A binder to this site on the ASCH domain-containing protein from Thermoprotei faced a mixed chemical problem. Lysines and arginines lay among aromatic and aliphatic side chains, beside a strand whose backbone was open to hydrogen bonding, and a single 90-residue minibinder had to accommodate them all. Every structure and outcome described here was computed, and none was measured.

The target sequence was: MMKGTYVEKLLRSEKKATIRKGIFKPKYDEVIIHAGGKPVAKAKIKRVYYKKLKELGEYEAQIEGYTDVDGLISELKRVYGHVHDDDYFTIIELEVTQRLDELVAGDPYCGLKPADIARIALRYLDTELTELEKRVLLSLTRTNSIRKTAVVVFKDINKRGTVRRILKKALQTLVERRLLRIRATPSTGALGEGERSTWGTGYSSVENAEESGYS

The starting binder was: MSVFDYDEEELEIAIDDVNFTLRLYEEIDEDEDEDYSPFFIPLLMPGGGSFIFISIYLQSSRPSLEAEVEFQKAFRDRLRAELAEVRRRR

Predicted starting complex, target first:
């Protein structure tokens, strides 16, 4: 099976789980899925529960795409090394909610929250970000708020413009490096005059796509 | 034999994901551990193929974070050993 086929199968199914050795609790109800060195999807956490290795059954095998429990257990041993029957595992059920290779223009952030952009940028742009930019993006992962981040990082609500510029730069860079892909919004129908536009040049082109947009 | 059956590029990407995660943990002080602990957790994929992760923030406790750091270091060691084996066979 080709590598891209596994990723596409995951994206089509809308249901998947991750099974992790140990007991832990997710802080947020959304995650980013990564494959092949790039972000590929957002997913919502649907359920979190715990089982011992020996208690894993046909349901967990089925949701993970294994024909039987023995196949699932063999893979857990391969990933986590030494495991024992009484070791606890956390099962996190996921539902894919958004593809990141086909973002739709329609708002300044293409349907992504500030926290989403910040999480992706911190992973993939780490060597290109200044220390200040990292501090701002880290705060955005926690607050999901330009306003709160301006207060937390700068002690100054008037720095919202600085936070927006950092966020815009991060989104634009992610698009330029082909880590995110923004699908062009078709020019408007009967009432809109089509105008030539630049697609995929950053989050600012989303708003401008409506004003200037067509290919 | 390769534990993960991945090629050199896939192993390098996976190691980069782990290293990023470990750097974040090293940079977070104790008061921030509960809010800044993103984890890259592998998704299981039958038949191998692309290395797929989720990035997830956990409600942290100190023992839970320490256990995850230990896992990440051990996983990196396995990936590095696999990478060395792949490079030797070329």
């Amino acid at each position: 099976m080709m590598k891209g086929t596994y990723v596409e199968k995951l994206l089509r199914s809308e249901k998947k789980a991750t099974i992790r050795k140990g007991i832990f609790k997710p802080k947020y109800d959304e995650v980013i899925i990564h494959a092949g060195g790039k972000p590929v999807a957002k997913a919502k956490i649907k359920r979190v529960y715990y089982k011992k290795l020996k208690e894993l059954g046909e349901y967990e095998a089925q949701i993970e795409g294994y024909t039987d429990v023995d196949g699932l257990i063999s893979e857990l041993k391969r990933v986590y090394g030494h495991v024992h029957d009484d070791d606890y595992f956390t099962i996190i059920e996921l539902e894919v909610t958004q593809r990141l290779d086909e973002l739709v223009a329609g708002d300044p952030y293409c349907g992504l929250k500030p926290a989403d952009i910040a999480r992706i940028a911190l992973r993939y742009l780490d060597t290109e970000l200044t220390e200040l930019e990292k501090r701002v993006l880290l705060s955005l992962t926690r607050t999901n708020s330009i306003r709160k981040t301006a207060v937390v990082v700068f002690k100054d609500i008037n720095k919202r413009g600085t936070v927006r510029r950092i966020l815009k730069k991060a989104l634009q860079t992610l698009v330029e490096r082909r880590l995110l892909r923004i699908r062009a919004t078709p020019s408007t129908g009967a009432l809109g005059e089509g105008e030539r536009s630049t697609w995929g040049t950053g989050y600012s082109s989303v708003e401008n796509a409506e004003e200037s947009g067509y290919s | 034999m390769s534990v993960f059956d991945y090629d050199e590029e896939e192993l390098e990407i996976a190691i980069d994901d782990v290293n990023f995660t470990l750097r974040l943990y090293e940079e977070i002080d104790e008061d921030e551990d509960e809010d800044y602990s993103p984890f890259f957790i592998p998704l299981l994929m039958p038949g191998g193929g692309s290395f797929i992760f989720i990035s997830i923030y956990l409600q942290s406790s100190r023992p839970s974070l320490e256990a995850e750091v230990e896992f990440q270091k051990a996983f990196r060691d396995r990936l590095r050993a696999e990478l060395a084996e792949v490079r030797r066979r070329r």

In the starting model, the binder's second strand paired with the target backbone at I32 and H34. Its first helix ran past target K3 and R123, while its first strand and second helix met around target R20. Each round was judged against the parent sequence, meaning the best design up to that point.

Round 1 tested F40P, and the variant was predicted to bind about as well as the parent. In the binder's first strand, F40 had rested against target H34 and R123. Proline made no lasting contact, and nearby binder P42 lost its backbone hydrogen bond to target T18. These losses had surprisingly little effect, suggesting that the ring was dispensable. The parent was retained.

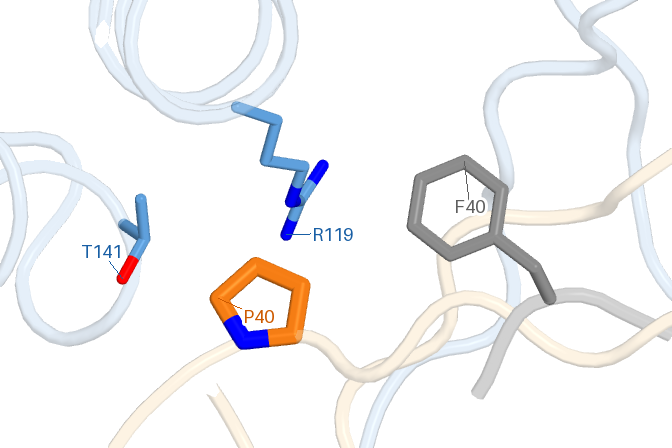
F40P is shown near target R119 and T141, with the old binder laid onto the new pose, the old side chain gray, the new one orange and target residues blue. The close-ups each come from a single predicted structure, whose polar contacts are dashed; the description keeps to bonds found in a majority of the models.

When E10D was applied in round 2, the modelled binding strengthened. Both glutamate and aspartate at this first-helix position formed a salt bridge with target K3. Elsewhere, binder D33 gained a salt bridge to target R142, and binder I54 lost contact with target T18. The shorter acid may have held the lysine with less flexibility to give up, although the distant changes could also have contributed. E10D entered the parent sequence.

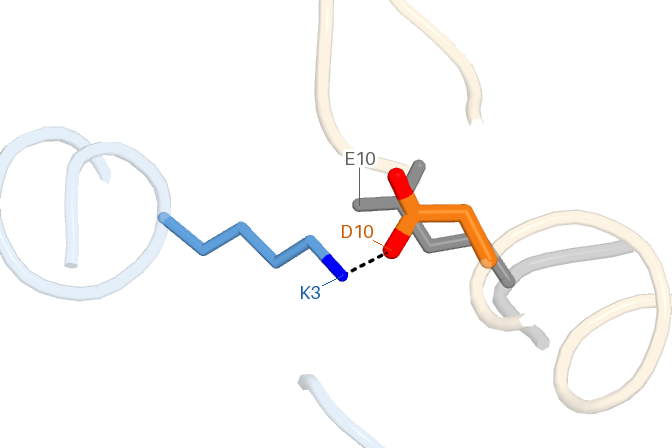
E10D is shown with target K3.

As a result of D16E in round 3, predicted affinity decreased. Either acid at this position in the first helix only grazed target R123, so the local contacts offered no explanation. Farther away, binder D33 lost its bridge to target R142, and binder E68 parted from target F24. The mutation was dropped.

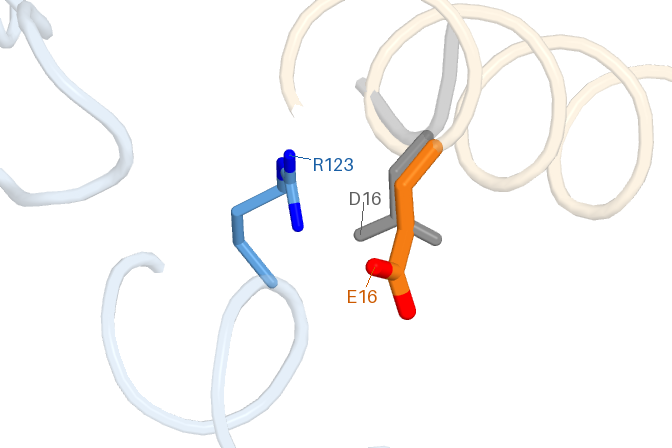
D16E is shown with target R123.

With I41R in round 4, the design ranked below the parent in predicted binding. The first-strand isoleucine had lain against target R20. Arginine still touched that residue but brought two positive charges close together, and binder F71 lost its own contact with it. Repulsion probably outweighed the new polar contacts that appeared elsewhere with target E75 and R78. Isoleucine stayed.

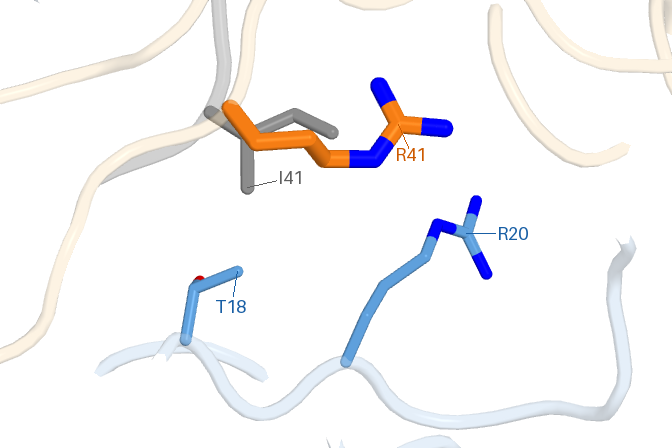
I41R is shown with target T18 and R20.

The binder bearing I13M, in round 5, was computed to underperform the parent. From the first helix, I13 had covered target G36 and G37, whereas methionine reached only G36. Glycines leave the backbone exposed to close approach, and a branched side chain may have fitted that surface better than a long, flexible one. The mutation was not kept.

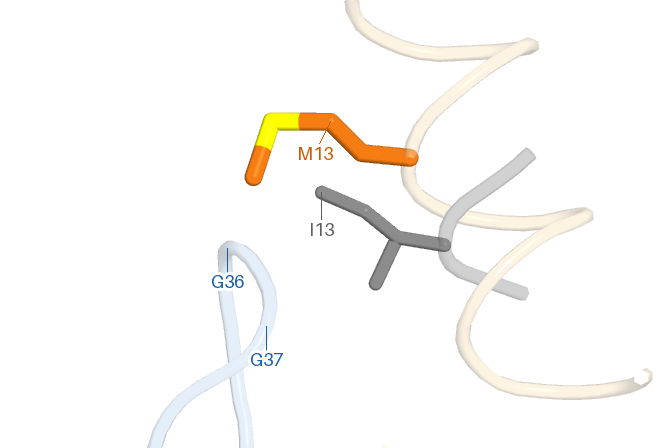
I13M is shown with target G36 and G37.

Round 6 tested D31E, and the variant was predicted to bind less well. Neither acid at this binder loop position held a steady contact with the target. Binder E68 again lost touch with target F24, but the contacts gave no clear cause for the decline. The parent stood.

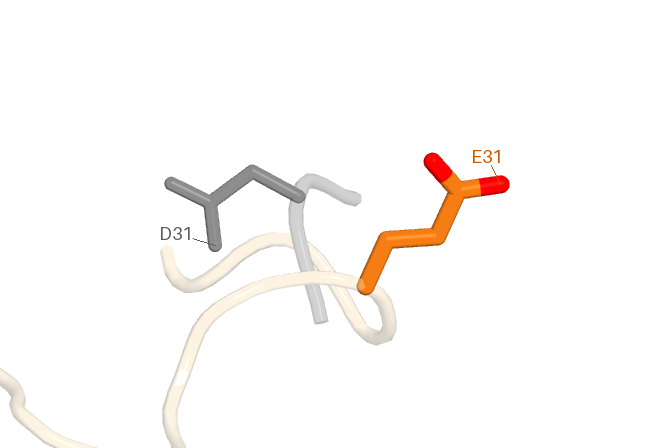
D31E is shown with the old binder laid onto the new pose and no target residue near enough to draw.

When R78L was applied to the binder in round 7, the modelled binding weakened. This second-helix arginine had donated a hydrogen bond to the backbone of target V79. Leucine, whose side chain has no donor, merely brushed target R78 and V79. The missing bond was a plausible cause, though salt bridges from binder D7 to target K3 and from binder D33 to target R142 also disappeared. Arginine was retained.

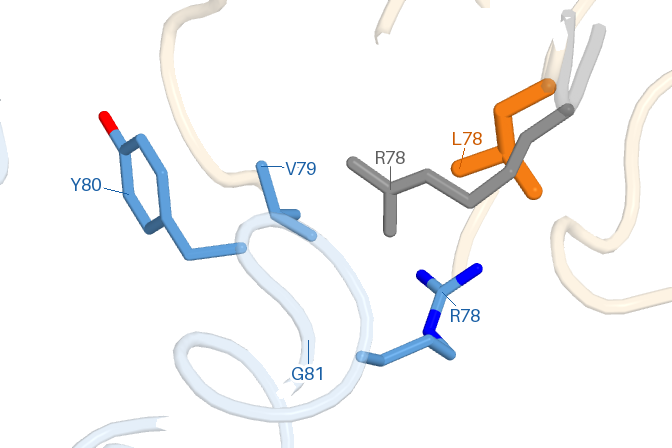
Binder R78L is shown with target R78, V79, Y80 and G81.

As a result of E68R in round 8, predicted affinity fell steeply. In the second helix, E68 had formed a salt bridge with target R20 and leaned against target F24, while arginine found no stable partner. Along the same helix, binder F71 lost target R20 and binder R78 lost its hydrogen bond to target V79. Reversing the charge apparently removed an anchor and loosened the helix's hold. The mutation was discarded.

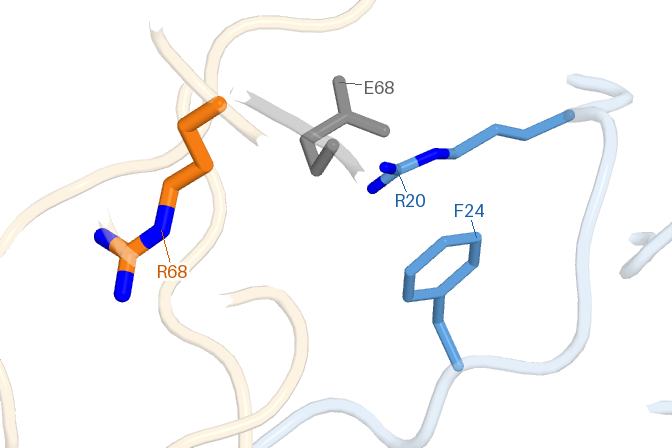
E68R is shown with target R20 and F24.

With L43Y in round 9, the design ranked alongside the parent in predicted binding. In the loop after the first strand, leucine had touched target L10 and T18, and tyrosine lay against target K16 instead. The new contact may have roughly compensated for the old ones. The parent sequence was unchanged.

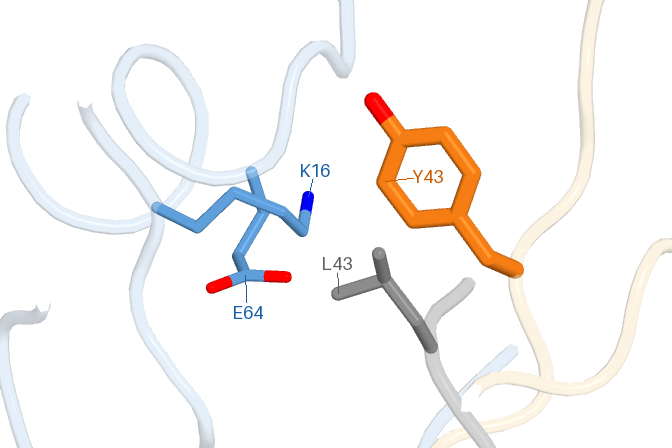
L43Y is shown with target K16 and E64, with the old binder laid onto the new pose.

The binder bearing S55K, in round 10, fell short of the parent in the predictions. In the second strand, S55 had paired backbone to backbone with target I32, while its hydroxyl hydrogen-bonded to that residue's backbone and to target H34. Lysine preserved only the strand pairing. A small hydroxyl seemed better placed for such nearby partners than an amine on a long chain, and serine stayed.

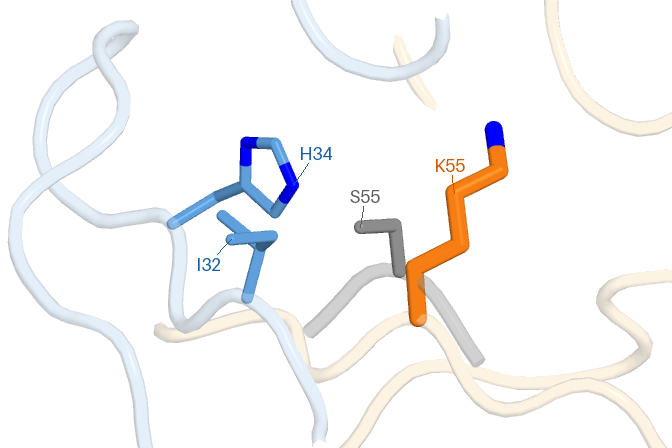
S55K is shown with target I32 and H34.

Round 11 tested D31N+E68R, and the variant was predicted to bind far less well. Binder loop position 31 had no steady target contact before or after, while position 68 again gave up target R20 and F24. Because E68R alone had caused a large decline, it was probably sufficient here, and the effect of D31N could not be separated. Neither was kept.

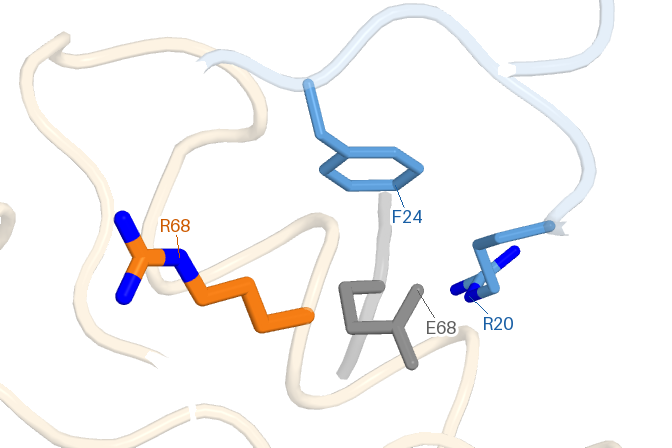
E68R is shown with target R20 and F24.

When D10Q was applied in round 12, the modelled binding weakened. Glutamine still touched target K3 from the first helix but, being neutral, could not form the salt bridge. Binder D7 also lost its bridge to that lysine, as did binder D33 to target R142. Read with round 2, this suggested that both charge and length mattered at position 10. Aspartate remained.

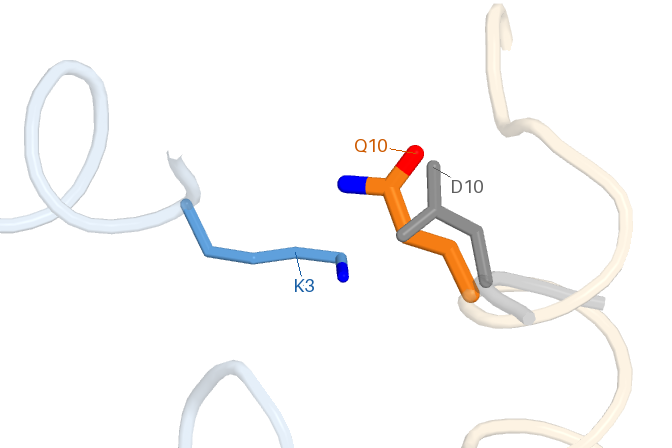
D10Q is shown with target K3.

Following F40W+Y57G in round 13, predicted affinity held. Tryptophan kept the first-strand contacts with target H34 and R123. In the loop after the second strand, glycine preserved the backbone hydrogen bond to target K27 but surrendered the tyrosine's contacts with target Y28 and R119. The pose shifted, bringing binder F4 against target R78 and letting binder Y6 hydrogen-bond to target E75. Gains may have offset losses, but neither mutation was tested alone, and neither was carried forward.

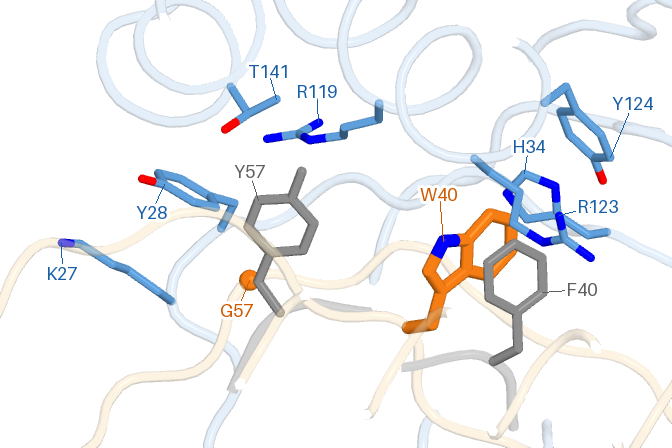
F40W+Y57G is shown with target residues including K27, Y28, H34, R119 and R123.

With I41F in round 14, the design ranked above the parent in predicted binding. Where the first-strand isoleucine had touched only target R20, phenylalanine also reached target F24 and I92. An aromatic ring can lie against an arginine without the repulsion that I41R introduced, and it probably filled this partly nonpolar site more fully. Among other changes, binder E9 gained a salt bridge to target K3 and binder R23 lost one to target D126. Binder E68 also parted from target F24, so that loss alone was a poor explanation for earlier declines. I41F joined E10D in the parent sequence.

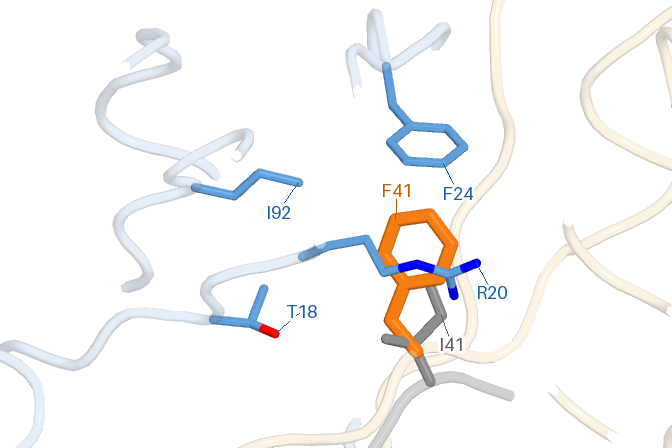
I41F is shown with target T18, R20, F24 and I92.

The binder bearing E27A+I52F, in round 15, was computed to outperform the parent. In the first helix, E27 had sat close to the like charge of target D126, whereas alanine made no steady contact. Just before the second strand, I52 had touched target L10, and phenylalanine spread across target Y6, K9, L10 and A35. Binder L24 also settled against target R123 and D126, and binder L43 against target I33. Relief of repulsion and broader packing were both plausible contributors, and their shares could not be separated. Both mutations were kept.

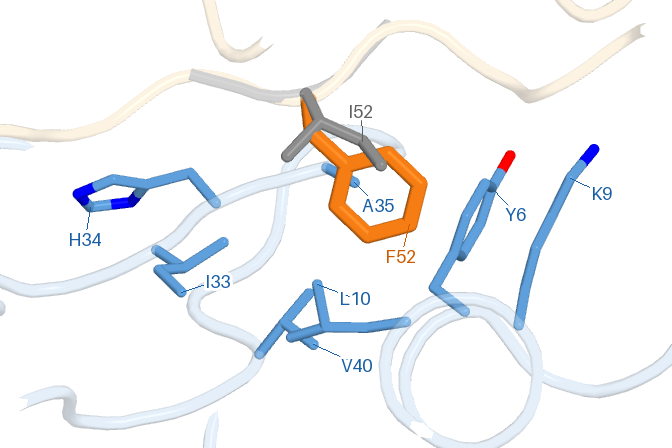
I52F is shown with target residues including Y6, K9, L10 and A35.

The best design overall carried E10D+E27A+I41F+I52F. It was predicted to bind far better than the starting design, and its interface was modelled with confidence.

Its sequence was: MSVFDYDEEDLEIAIDDVNFTLRLYEAIDEDEDEDYSPFFFPLLMPGGGSFFFISIYLQSSRPSLEAEVEFQKAFRDRLRAELAEVRRRR

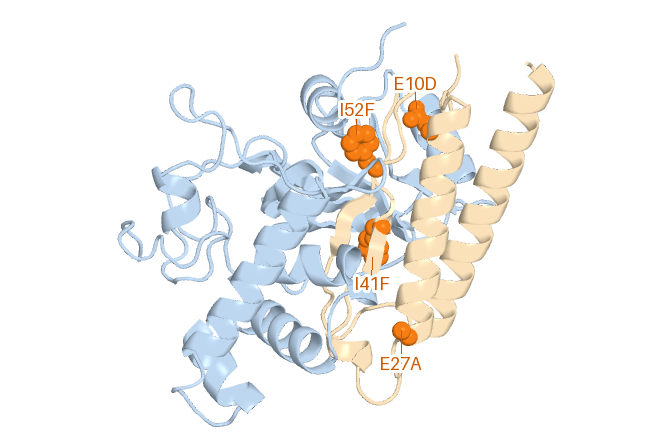
The whole final complex is shown with the target pale blue, the binder pale orange and the side chains that differ from the start as orange spheres.

Taken together, the predictions favored acids facing the target's basic residues, above all binder E68 against target R20, along with a short aspartate at position 10 against target K3. They favored an aromatic ring at binder position 41 beside target R20, F24 and I92. Phenylalanine at 52, beside target Y6 and L10, was favored jointly with a small neutral residue at 27. The models also preferred to keep the binder's branched I13 over the target's glycines, its small S55 in the paired strand and its R78 as a donor to the target backbone, while the changes tried at binder positions 40, 43 and 57 were tolerated without gain. They argued against positive charge at 41 or 68, lysine at 55, a neutral amide at 10 and leucine at 78, and, for reasons the contacts left unclear, against lengthening the acids at 16 and 31.